Client: My target is a bacterial saccharopine dehydrogenase, possibly just one domain: MRVLVIGAGVTGANVLKQLQKNPAIEIVTADPRQEHHAVKEGIIDKVDIHEVLTPLTLKTVLDRTRPDLVLLAMAAEDMGLGKAPGIEILADALKQEISALSMVPVIEVTRVRR

My starting nanobody is: DVQLVESGGGLVQAGGSLRLSCAASGFTVSRAALYWGRQAPGKGREWVSGIIASDGSTYYADSVKGRFTISRDNAKNTLYLQMNNLKPEDTALYYCARRAPTLGPAFYWGQGTQVTVSS

Folding the sequences together gives this model.
Amino acid sequence: MRVLVIGAGVTGANVLKQLQKNPAIEIVTADPRQEHHAVKEGIIDKVDIHEVLTPLTLKTVLDRTRPDLVLLAMAAEDMGLGKAPGIEILADALKQEISALSMVPVIEVTRVRR
Amino acid sequence: DVQLVESGGGLVQAGGSLRLSCAASGFTVSRAALYWGRQAPGKGREWVSGIIASDGSTYYADSVKGRFTISRDNAKNTLYLQMNNLKPEDTALYYCARRAPTLGPAFYWGQGTQVTVSS
């Protein structure tokens, strides 16, 4: 089973630690940023994919990574959408559109305990 | 290149102990999730233990819990498996493994070290 984790920030780092407990899970990470919390904390060595996941890039990213499951572990600002007011509404709409268009199951992770 | 070299296997009587070592190169052991697996004759591979990245949380298969201890020495860049109270069913080729950070193979593997437990 291959899991694509979108976001290597604080939420993504916590998701990655949980997934690492099961060696039967293949893990692929995507985060378009230059610096990643999960890398700085030594949870992963590097991010596999630096492309932003949007409705427009969805097919290409899924074709490259071929996951069985997608975990959206990014905050709105981490999606590469900037810091403008109202960005949260745009980010939520994009995540909903990604979930609706994806032929692979998509789960949004907004908070991971521990 | 990532390399994993296991050592410390051998022949031991039931109830005995061994410590396996996995010398790592091409990466820092504290920055990767690392695992021990084994393959008994005529059987498939079985995951035995794991230690996740920076916080050092550990995992053990039920069959070895309480008897085996995974650890790492960051200064020596080495992973260990302390095996106590060994049983004949622990006889296997033992491998260390690291998750590959690419879209290729899921894991980098060592060649393994043989552990044989006699009754």

How does it sit?

Consultant: The structures, and the binding outcomes drawn from them, are computed rather than measured. Numbering runs sequentially along each chain, without an antibody scheme. Binder A33, Y35, W47, I52 and F107 gather around target Q20, K21 and P23, where a helix ends. In CDR3, R99 hydrogen-bonds to the target backbone, while L103 rests against target V28 and T65.

Client: Is R31G+Y59F expected to keep, gain or lose binding?

Consultant: Likely to keep it, so the parent sequence stays. In CDR1, glycine gives up a hydrogen bond to the target's V39 backbone, while in CDR2, phenylalanine settles against target K21 and P23. The effects may cancel.

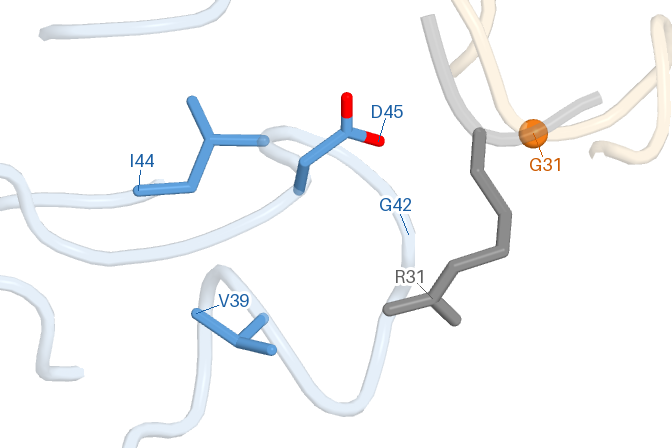
R31G near target V39 and G42, with the old side chain gray, the new orange and target residues blue. Each close-up shows one of several predicted models, with close polar atoms joined by dashes; the description keeps to bonds found in a majority of the models.

Client: Is Y35T+I52L going to bind worse?

Consultant: Yes, far worse in the prediction, with no reliable pose. Binder Y35 bonds to the target's Q20 backbone and touches P23, while I52 lies against target Q20 and K21. Threonine is probably too short for that bond, though either mutation could be responsible.

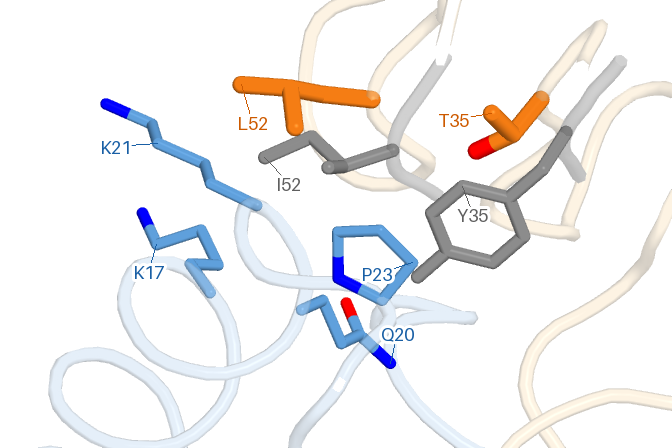
Y35T+I52L near target K17, Q20, K21 and P23.

Client: Which way does L103P+G104P shift affinity?

Consultant: Downward; predicted affinity drops sharply, and the pose becomes uncertain. Binder L103 normally covers target V28 and T65, while G104 grazes target R2. Adjacent prolines may bend CDR3 away from that surface.

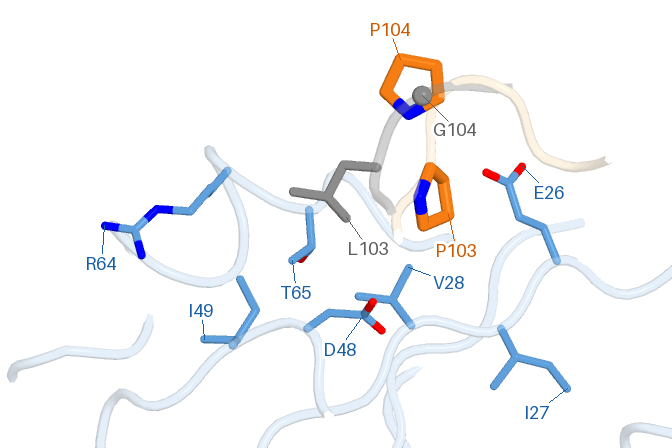
L103P+G104P near target V28, D48 and T65.

Client: Does Y59F alone make it bind better?

Consultant: Yes, predicted binding goes up, and this becomes the parent sequence. Tyrosine only brushes target K21, whereas phenylalanine contacts both K21 and P23. Removing the hydroxyl plausibly lets the ring sit closer to their nonpolar carbons.

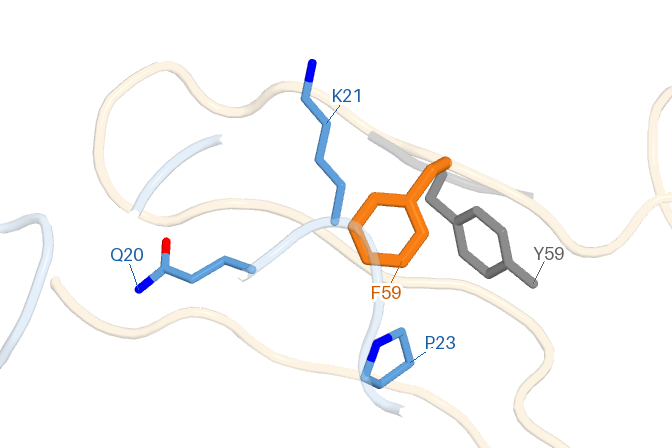
Y59F near target Q20, K21 and P23.

Client: I'm considering ordering R99Y+L103F. Is it better or worse?

Consultant: Worse; expected binding falls steeply, with no dependable pose. Tyrosine probably cannot reproduce the bonds from R99 to the target backbone at N22 and I25. L103F also alters the contact with target V28, so the cause isn't isolated.

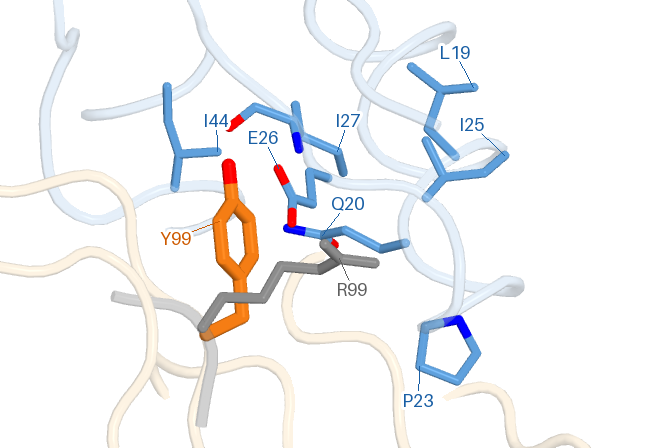
R99Y overlaid on the parent pose, near target P23, I25 and I27.

Client: Would R99Q bind better or worse than the parent sequence?

Consultant: Far worse, as modelled, and it cannot be placed confidently. Glutamine can donate hydrogen bonds but is shorter and neutral. Arginine's reach and guanidinium group seem necessary to engage those backbone carbonyls while lying against target I27.

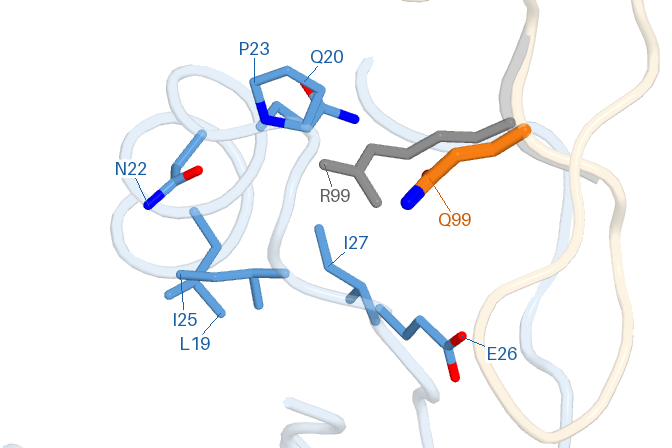
R99Q overlaid on the parent pose, near target N22, I25 and I27.

Client: Should S57W+G104P keep, gain or lose binding?

Consultant: Likely to gain, and both mutations carry forward. Serine has no lasting contact, whereas tryptophan leans on target K21. P104 only skims target R2, but may stiffen CDR3: binder P105 gains target R2 and E26, and P101 gains target D45. Meanwhile, F59 leaves target K21 and A106 leaves target E26. Neither mutation earns sole credit, but tolerance of P104 casts suspicion on L103P earlier.

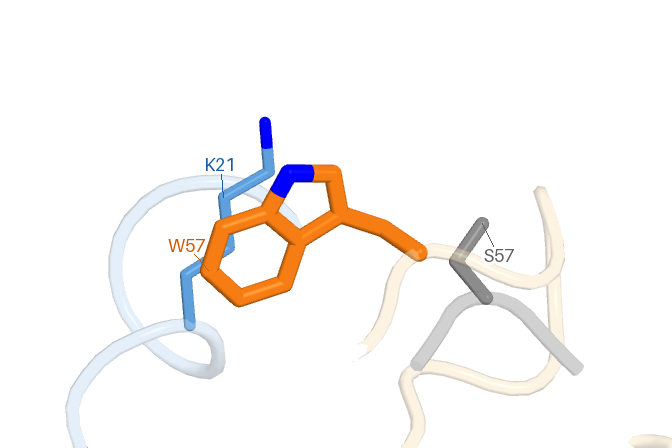
S57W beside target K21.

Client: Will P101N bind worse?

Consultant: No, about equally by prediction, so the parent sequence stays. Asparagine keeps proline's contacts with target D45 and K46 and adds hydrogen bonds to both. The cost of shedding water or losing rigidity may offset them.

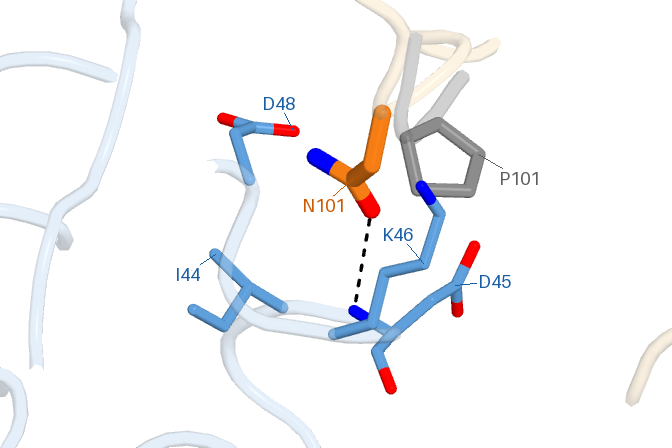
P101N near target D45 and K46.

Client: Where does A33E+F59Q+R99M move affinity?

Consultant: Far downward, it is predicted, with no trustworthy pose. Methionine lacks arginine's hydrogen-bond donors, glutamate may crowd target Q20 where alanine fits, and glutamine removes the ring against target P23. Their shares can't be separated.

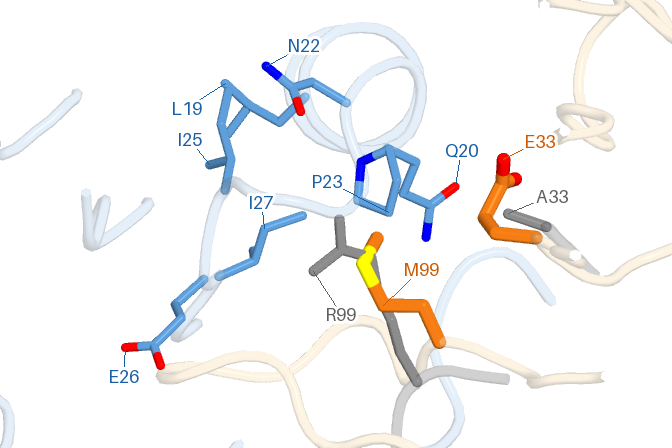
A33E+R99M overlaid on the parent pose, near target Q20, N22 and I25.

Client: Does R31K+P105R improve binding?

Consultant: No, computed binding is much worse. K31 loses arginine's bond to the target's K40 backbone. R105 forms a salt bridge with target D48 and new hydrogen bonds, but abandons proline's contacts with target R2 and V28. Binder R99 also shifts its bonding from target N22 to P23 and A24, suggesting that the new contacts disturb the loop's fit.

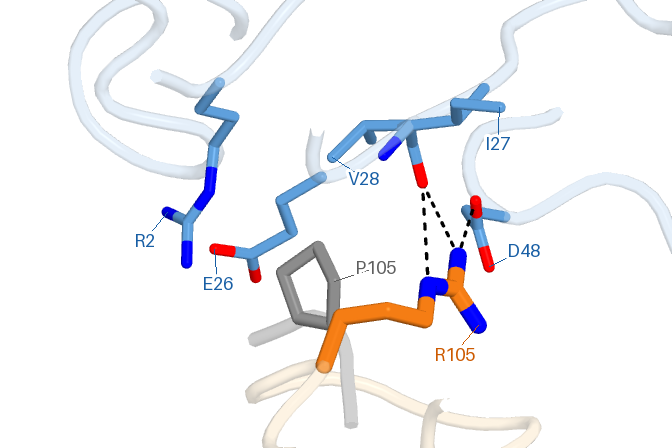
P105R near target R2, E26, V28 and D48.

Client: If I order W57Y+R99L+T102R, is it better or worse?

Consultant: Worse; predicted binding drops heavily, leaving the pose unresolved. Leucine cannot make arginine's bonds to the target backbone, which is the likeliest cause. The smaller ring by target K21 and the longer side chain by target D48 can't be judged separately.

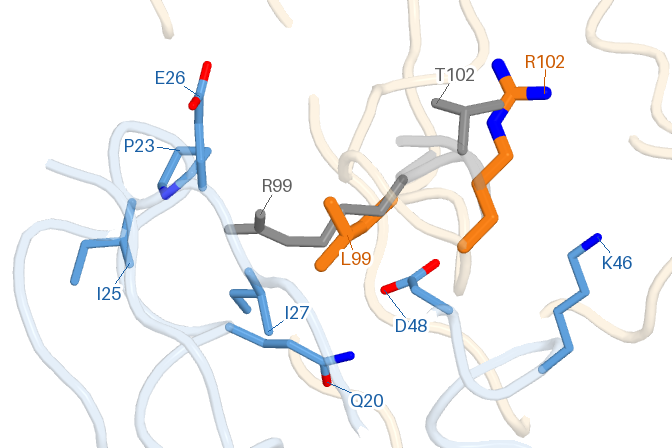
R99L+T102R overlaid on the parent pose, near target I25, I27 and D48.

Client: How would R99Y alone compare with the parent sequence?

Consultant: Far worse in the prediction, with no convincing placement. L103 is intact this time, so replacing R99 is enough. A ring apparently cannot substitute for its bonds to target N22 and I25.

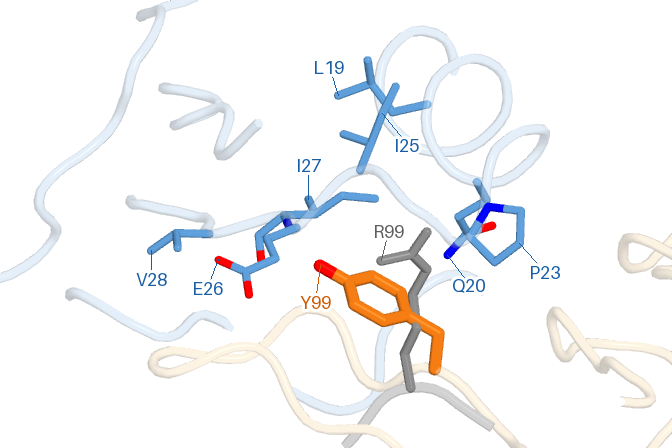
R99Y overlaid on the parent pose, near target I25, E26 and I27.

Client: Do you expect Y35T+L103I to keep, gain or lose binding?

Consultant: Likely to lose a great deal, and no clear pose emerges. Both designs containing Y35T fare badly, which hints that tyrosine's hold on target Q20 and P23 matters. Isoleucine's different branching could also fit target V28 and T65 poorly.

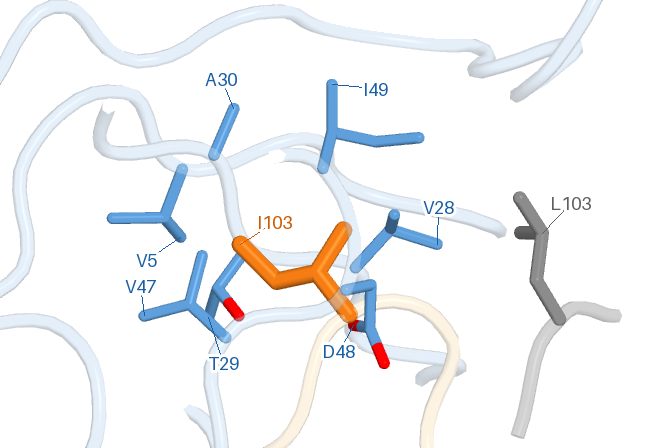
L103I overlaid on the parent pose, near target V28, D48 and I49.

Client: Is R31K+P105I going to bind worse?

Consultant: Yes, it is predicted to. K31 still touches target G42 but lacks the bond to K40. I105 loses proline's seat on target R2, E26 and V28, and binder L103 slips off V28 as T102 moves onto it. Proline may shape this loop, although R31K accompanies both replacements.

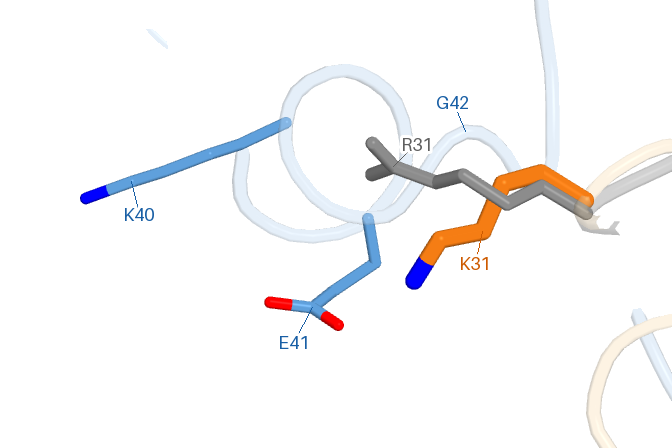
R31K near target K40, E41 and G42.

Client: In which direction does A33S+R99W shift affinity?

Consultant: Downward; affinity likely plunges, and the pose is unreliable. Tryptophan's bulk seems no substitute for arginine's bonds at target N22 and I25. The effect of adding a hydroxyl beside target Q20 remains unknown.

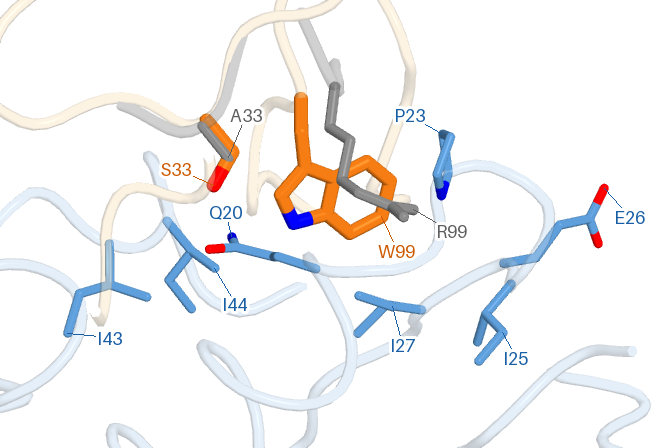
A33S+R99W overlaid on the parent pose, near target Q20, I25 and I27.

Client: Does T102H+L103V make it bind better?

Consultant: No, expected binding stays about the same, and neither mutation is kept. Histidine, like threonine, hardly reaches target D48. Valine retains target T65 and trades V28 for D48, so a smaller aliphatic residue seems acceptable here.

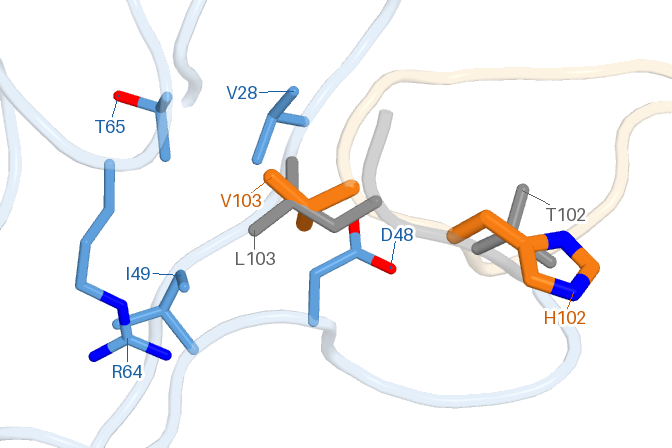
T102H+L103V near target V28, D48 and T65.

Client: Before I order R31G+D55E+P101Y, is it better or worse?

Consultant: Better; predicted binding improves, making this the parent sequence. Binder D55 has no steady partner, but the longer glutamate reaches a salt bridge with target K17. Where proline rests on target D45 and K46, Y101 lies against I44 and D45 and hydrogen-bonds to Q20, the I43 backbone and, through its own backbone, K46. G31 forfeits the bond to target K40, while W57 gains target K17 and F59 regains target K21. No mutation's contribution is isolated.

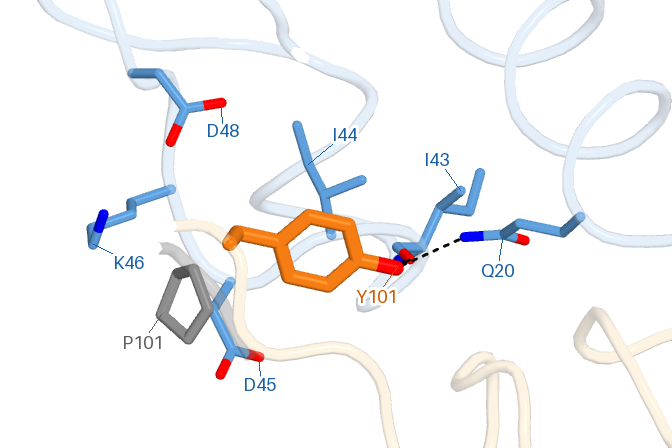
P101Y near target Q20, I43, I44, D45 and K46.

Client: Would W57S+P104T+P105R bind better or worse than that parent sequence?

Consultant: Far worse, as computed. None of the new residues holds a stable contact. Tryptophan's coverage of target K17, K21 and R114 disappears, as does P105's of target R2, E26 and V28. Binder Y101 also loses its bond to target K46, perhaps because CDR3 loosens without the prolines.

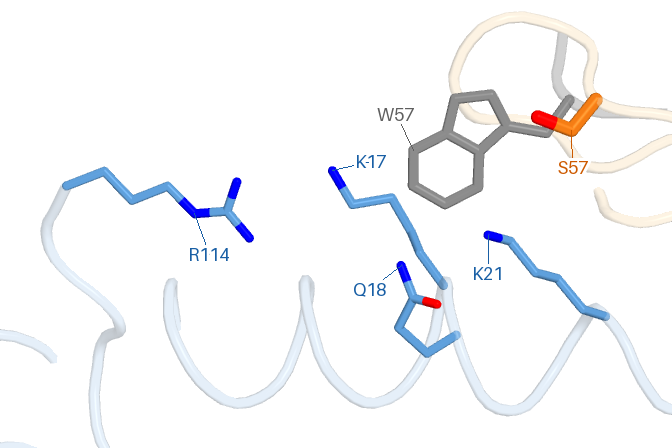
W57S near target K17, K21 and R114.

Client: Which design is best overall?

Consultant: R31G+D55E+S57W+Y59F+P101Y+G104P, which has a confidently modelled interface and is predicted to bind far better than the start: DVQLVESGGGLVQAGGSLRLSCAASGFTVSGAALYWGRQAPGKGREWVSGIIASEGWTFYADSVKGRFTISRDNAKNTLYLQMNNLKPEDTALYYCARRAYTLPPAFYWGQGTQVTVSS

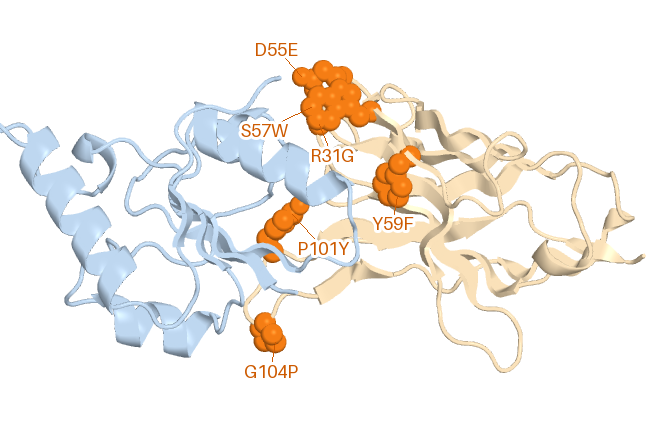
The final complex, with the target pale blue, the binder pale orange and side chains differing from the start as orange spheres.

Client: What does this target want from a binder?

Consultant: The predictions favor arginine at binder position 99, bonding to the target backbone at N22 and I25; every design replacing it fares far worse. They favor aromatic binder residues around target P23, namely Y35, W47, F59 and F107, with Y59F the only gain isolated to one mutation. On evidence from combined mutations, they also favor W57 and E55 against the target's helical lysines, and Y101 reaching between target Q20 and the I43 to K46 loop.

In CDR3, they favor leucine or valine at 103 and prolines at 104 and 105, while 102 and CDR1's 31 appear more tolerant. They argue against shrinking Y35 or W57, putting proline at 103, or trading P105's close fit for extra polar contacts.